Designing a minibinder against an archease domain-containing protein

A tyrosine stands out from one helix of the target, flanked by acidic side chains and close to a nonpolar patch. The target is an archease domain-containing protein from unclassified candidate division Zixibacteria, and the binder is a 75-residue minibinder that meets it with its second and third helices. All structures and binding changes described here are computed predictions, not laboratory observations.

Target sequence: MPYKYTDIYSTADVGMIVTGRSLNELFADAALGLTEVVVDLEGLDDGRQIDIELEADSLDDLFFIWLSEVVYHKDADSFLVKKVNVNIETVGRIKLKAELYGDTIDPLRHTLKVDVKAVTLYRLKVEQINDHWRGEAVFDL

Starting binder: NKLIEKYKKKLKEMLKKLEEAGKSKKKIDYFERQIKELLEYAEKDHEKDNEENLKKYFSLIKYFFKRADILLKEQ

Folding the sequences together gives this model.
Amino acid sequence: MPYKYTDIYSTADVGMIVTGRSLNELFADAALGLTEVVVDLEGLDDGRQIDIELEADSLDDLFFIWLSEVVYHKDADSFLVKKVNVNIETVGRIKLKAELYGDTIDPLRHTLKVDVKAVTLYRLKVEQINDHWRGEAVFDL
Amino acid sequence: NKLIEKYKKKLKEMLKKLEEAGKSKKKIDYFERQIKELLEYAEKDHEKDNEENLKKYFSLIKYFFKRADILLKEQ
């Protein structure tokens, strides 16, 4: 599993740790990890598409606004992410382009679990460890 | 800090504009939560004189204002 949860039994938040062989893989898997807090991924279709472009001054900031975009589209567009294509460029200002494929929230088709209200800055971090990347985030429920 | 107070005032104005534009309460509540939390971090780190973190919080606050402005302009 590219991600695991920490503090799962907290009534106020849940932590997530994600790993990836590249930044692109890390960010894609982080979006899926956030979504799986909310819903079982297995039941999702991928027939809707949303395109996202972001810029940030650091990888930590990019990770925060990236996950915040996932929460935003869930709340604003009833969109649940099933599959992600991400491309991150780190030369100069850090840029992200992504194609998100997913489904519209439907309680009759989906196994809904716990809502995520926001991404926090608490313990939020992206770092390179040897030949792989590690990300950590905490979500308010 | 003058910039913190500026963003607090801008938040009230933005929430009012979203409400008058008929945007959903759920979308409005999202921006209120996100920006207020960042302002709280900024207030705490201002007291600790942590200038690097303050720049980060303000950059992220600007992101949410830009996202909210996009929402305001949508049909």

That tyrosine is target Y72. Every mutation is in the binder, and each variant is compared with the reference, the best design so far, which at first is the starting binder.

Should I prioritize K26I+K56E+L60I when choosing which binders to make? No, predicted binding falls sharply. On helix 2, I26 gives up the salt bridge to target D75. On helix 3, E56 puts a negative charge beside target D61, while I60 keeps target F64 and L121 but loses D61. A poorer charge match is the likely cause, though no mutation is tested alone.

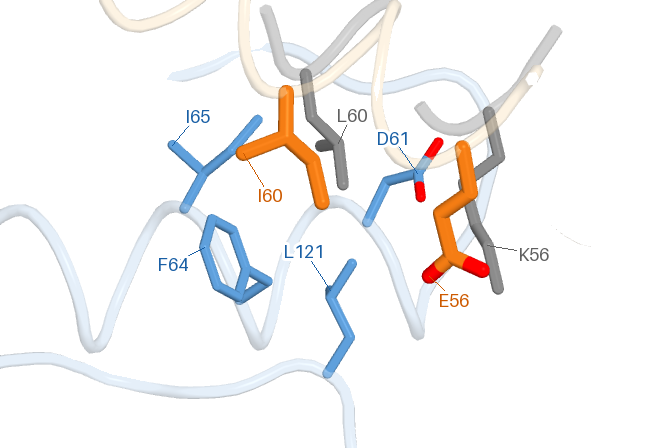
L60I and K56E near target D61, F64 and L121, with old side chains in gray, new ones in orange and target residues in blue. Throughout, dashed lines are the polar contacts of just the one model drawn; the text goes by what most predictions agree on, which may be fewer bonds.

Quick sanity check on K26R+Y30F+Y63H: gain, loss, or wash? A predicted wash, so the reference stays. R26 bridges to target D115 as well as D75, but comes near the target's positive K74. F30 still rests on target V71 and Y72, without the hydroxyl that bonded to the S68 backbone. H63 preserves the hydrogen bond to target E69.

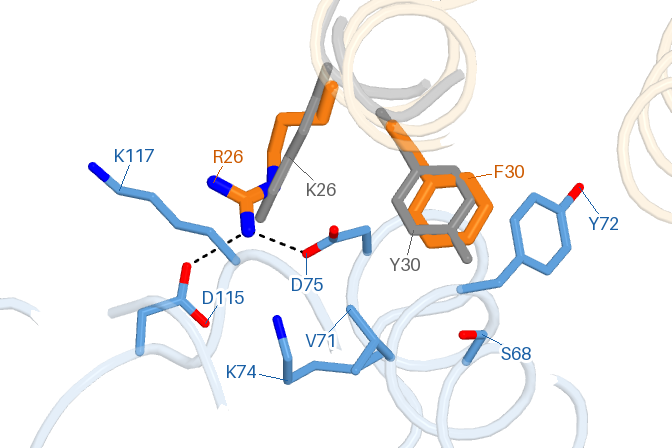
Y30F and K26R with target S68, V71, Y72, K74, D75 and D115.

Does M14I+Y30F+L71A weaken or strengthen the association with the target? It strengthens it in the model, and becomes the reference. F30 again keeps its nonpolar contacts and sheds the hydrogen bond. Position 14, on helix 1, has no lasting target contact before or after, and position 71 only grazes target Y72. Elsewhere, binder E37 and Y63 now reach target T120 and L54, respectively. The contacts do not reveal which mutation helps.

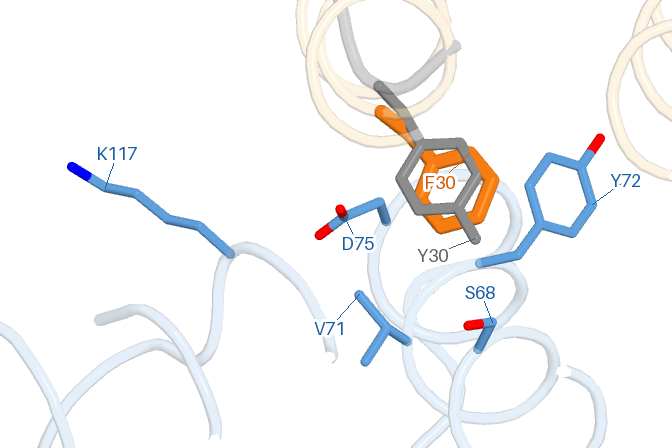
Y30F beside target S68, V71 and Y72.

Should I prioritize E37Q+L38F+L60K? There is no particular reason to, as predicted binding is about unchanged. Q37 turns a like-charge approach to target D140 into a hydrogen bond, F38 covers the same target F64 and L121, and K60 adds a salt bridge to target D61. Binder Y41, K56 and Y63 each lose some packing, which may cancel those gains.

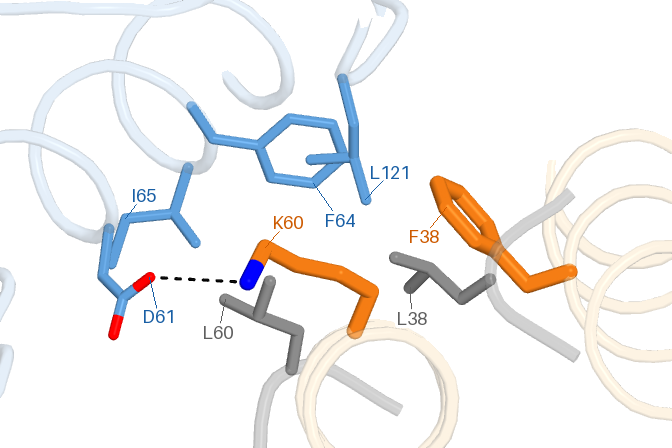
L60K and L38F with target D61, F64 and L121.

Is Y63G a gain, a loss, or a wash? A large predicted loss. The tyrosine lies against target L54 and I65 and hydrogen-bonds to E69, and glycine does none of this. Its flexibility may also destabilize helix 3.

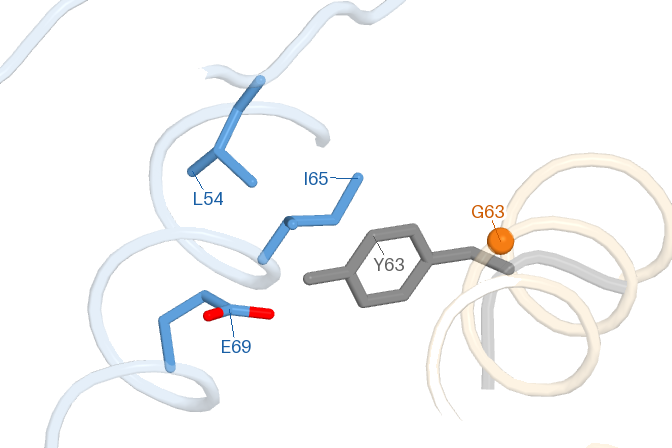
Y63G opposite target L54, I65 and E69.

Does K26F weaken or strengthen the association? It is predicted to weaken it. The lysine touches target D75, whereas phenylalanine finds no stable partner. This acidic edge of the site seems to suit a flexible, positive side chain.

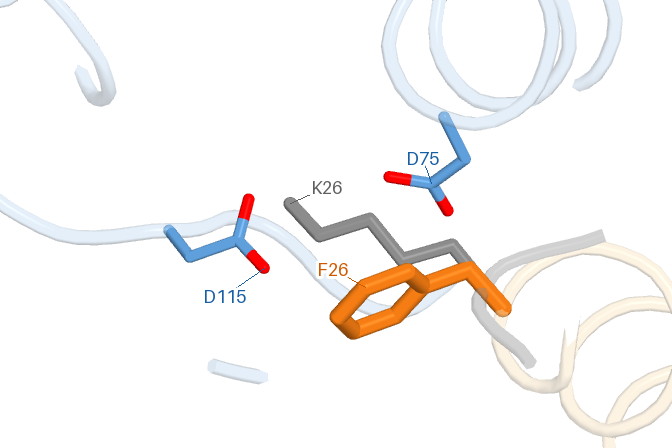
K26F near target D75 and D115.

Should K27M move up the list of binders to make? Yes, predicted binding rises, and this variant becomes the reference. Both side chains reach from helix 2 to target A76, and the only other change is that binder Y63 leaves target L54. The contacts offer no clear explanation, although uncharged methionine may be a better neighbor for alanine.

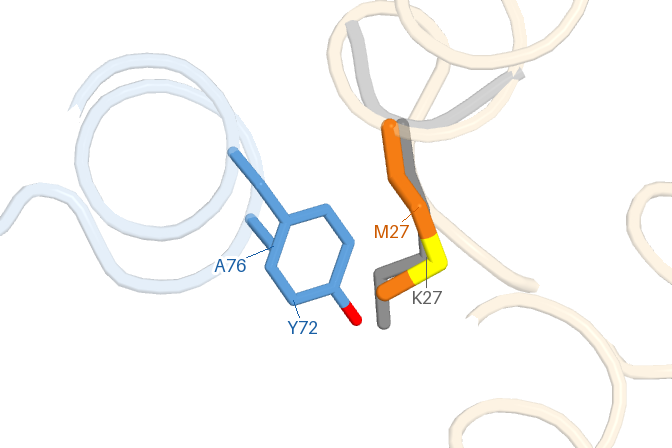
K27M beside target Y72 and A76.

Quick check on R33E+Y63W+F64Y: gain, loss, or wash? A large loss in the model. On helix 2, E33 forfeits the salt bridge to target D140 and most contact with K117 and A118. W63 touches target L54 and I65 but no longer bonds to E69. Binder Y64 gains a hydrogen bond to target S68, apparently too little to compensate.

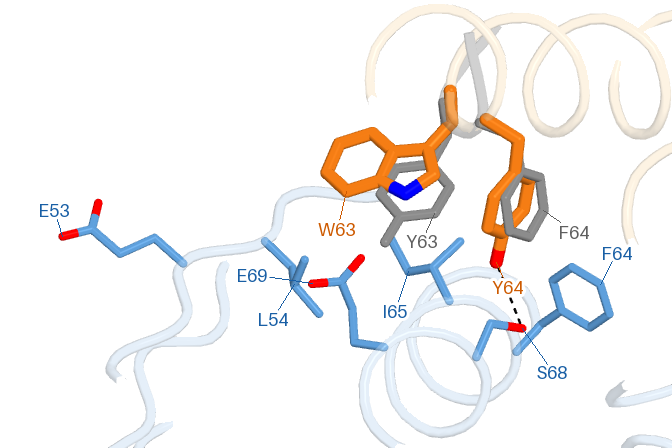
Y63W and F64Y with target L54, F64, I65, S68 and E69.

Does K26R+E37L+Y63H weaken or strengthen the association? It strengthens the computed association, and all three mutations join the reference. R26 keeps the salt bridges that lysine now makes to target D75 and D115, and H63 keeps target I65 and the bond to E69. L37 stays on target T120 without placing a negative charge near D140, and binder Y41 gains a hydrogen bond to the target L121 backbone. Relief of repulsion may contribute, but E37L is not isolated, and the variant containing E37Q removed the same charge without a net gain.

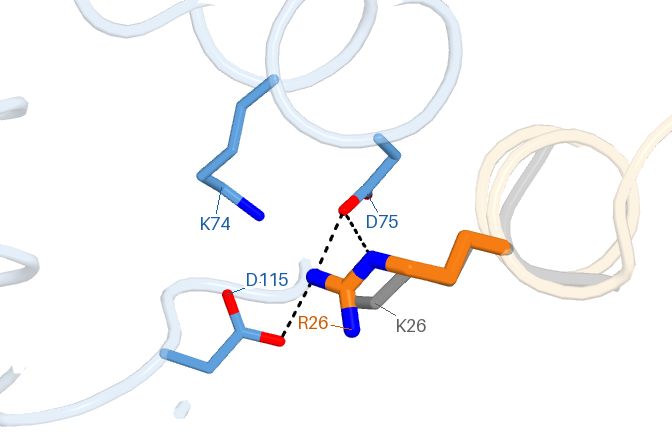
K26R among target K74, D75 and D115.

Should I prioritize R33N? Not especially, since predicted binding hardly moves. The shorter asparagine largely withdraws from target K117 and A118, while binder F30 picks up target D75. The arginine's packing appears dispensable in this reference.

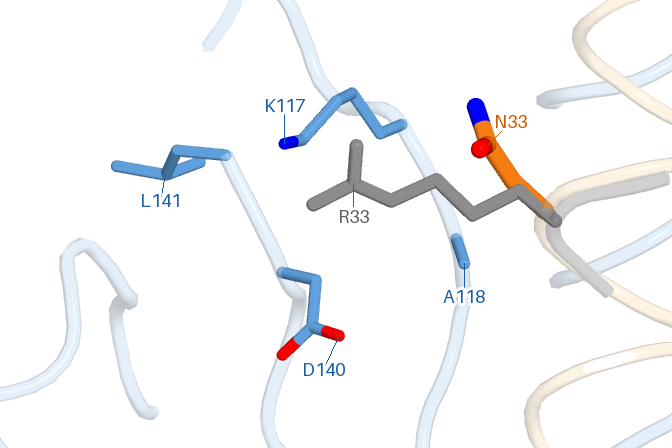
R33N near target K117, A118 and D140.

Is R33N+Y41D+K56R a gain, a loss, or a wash? A computed wash. N33 again pulls back from target K117 and A118, and D41 loses the hydrogen bond and most of its contact with target L121. R56 forms a salt bridge to target D61, which may offset these losses.

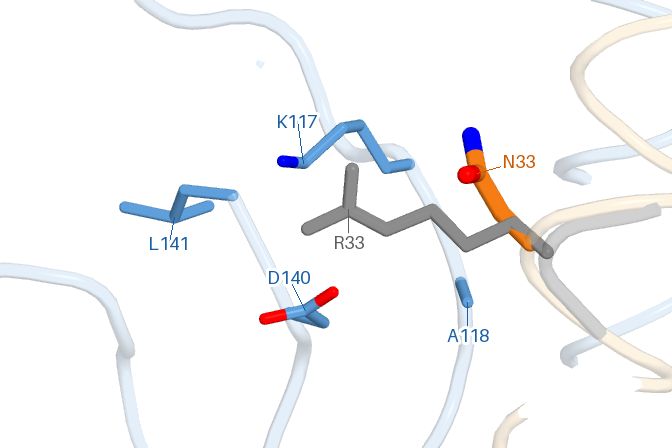
R33N with target K117, A118, D140 and L141.

Does L60E weaken or strengthen the association? It weakens it in the model. Leucine spans target D61, F64 and L121, while glutamate keeps only the phenylalanine contact and brings its charge close to D61. Lysine was tolerated here alongside other mutations, so the sign of the charge and the lost packing probably matter more than polarity alone.

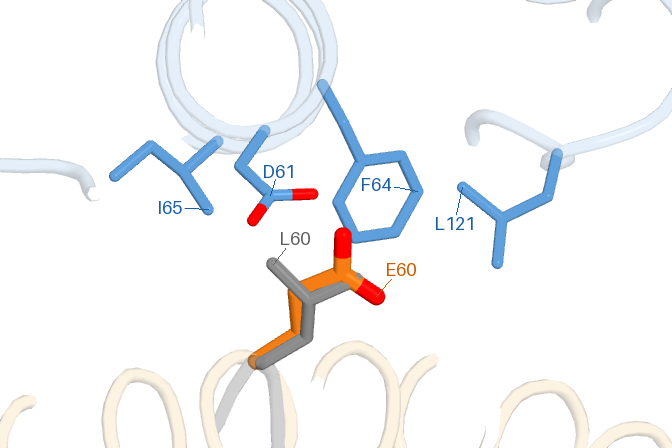
L60E facing target D61, F64 and L121.

Should I put F31Y+L38K+R67W among the first to make? No, predicted binding drops steeply. The model cannot place this variant reliably, so its contacts are unknown. In the reference, binder F31 and R67 both lean on target Y72, R67 pairs with target E69, and L38 sits on target F64 and L121. Losing that salt bridge and pushing a charge into a nonpolar patch are both plausible causes.

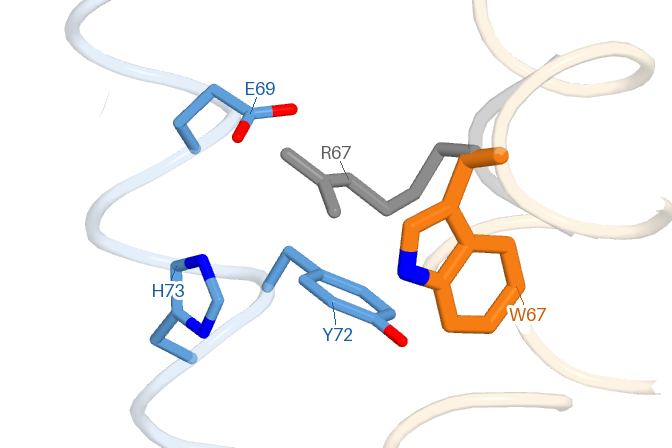
R67W, laid onto the reference's pose, with target E69, Y72 and H73.

Quick check on F31Y+Q34D+R67K: gain, loss, or wash? A large predicted loss. Y31 and K67 still meet target Y72, and K67 keeps the salt bridge to target E69. The shorter D34, however, loses its hydrogen bond to the target V119 backbone and most contact with A118. Binder Y41 and H63 lose their hydrogen bonds too, so the damage may be spread across the interface.

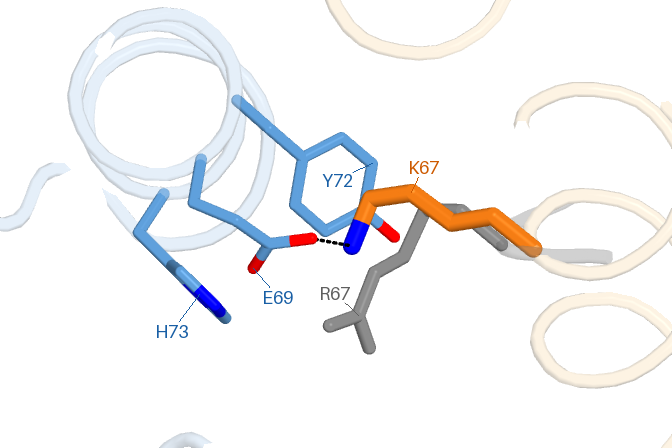
R67K beside target E69, Y72 and H73.

Does S24Y+H63N+R67F weaken or strengthen the association? It is predicted to weaken it greatly. Loop position 24 only brushes the target with either side chain. N63 loses the hydrogen bond to target E69 and most contact with I65, while F67 lies against target E69 and Y72 but cannot form a salt bridge. Binder R26 also loses its salt bridges. Leaving these target acids without their partners is probably costly.

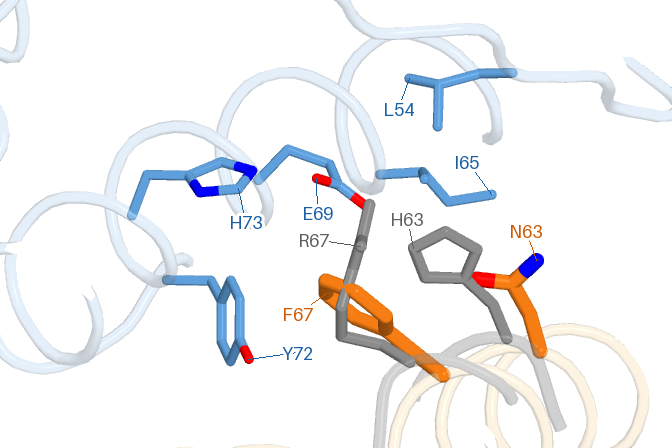
R67F and H63N with target I65, E69 and Y72.

Should I prioritize M27G+R33Q+Y41M? No, expected binding falls. G27 has no side chain to lay on target A76, Q33 retreats from target K117 and A118, and M41 touches target L121 without bonding to its backbone. Earlier variants tolerated changes at 33 and 41, which casts suspicion on the glycine without proving it responsible.

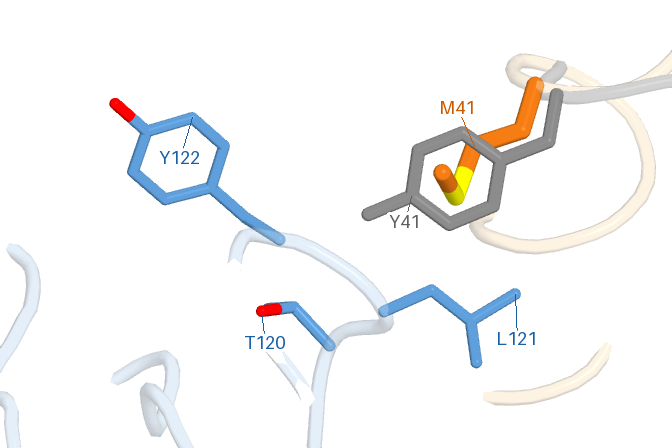
Y41M near target T120, L121 and Y122.

The best design overall carries M14I+K26R+M27 in place of K27, together with Y30F+E37L+Y63H+L71A. It is predicted to bind far better than the start, and its interface is modelled with confidence.

Final binder: NKLIEKYKKKLKEILKKLEEAGKSKRMIDFFERQIKLLLEYAEKDHEKDNEENLKKYFSLIKHFFKRADIALKEQ

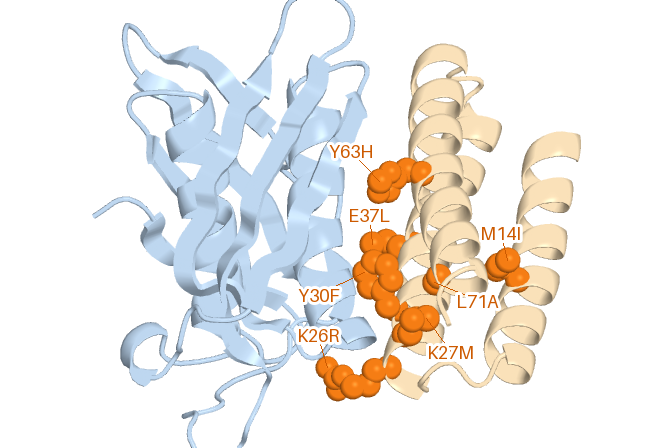
The final complex, with the target in pale blue, the binder in pale orange and side chains that differ from the start as orange spheres.

The predictions favor a nonpolar center on the binder, with F30 and F31 against target Y72, and L38, Y57, L60 and F64 over the patch formed by target F64 and L121. They favor methionine over lysine at binder position 27, against target A76, and the best design has leucine at 37, against target T120.

Around that center, they favor partners for the target's acids: lysine or arginine at binder position 26 for D75 and D115, and, for E69, arginine at 67 with a hydrogen-bonding tyrosine or histidine at 63. Binder Q34 and Y41 bond to the target backbone, though position 41 appears more forgiving. The predictions argue against glutamate at 60, phenylalanine at 26 and glycine at 63, each tested alone. With less certainty, because they came in combinations, they also argue against acids at 33, 34 or 56, glycine at 27, tyrosine at 31, lysine at 38 and aromatic side chains at 67.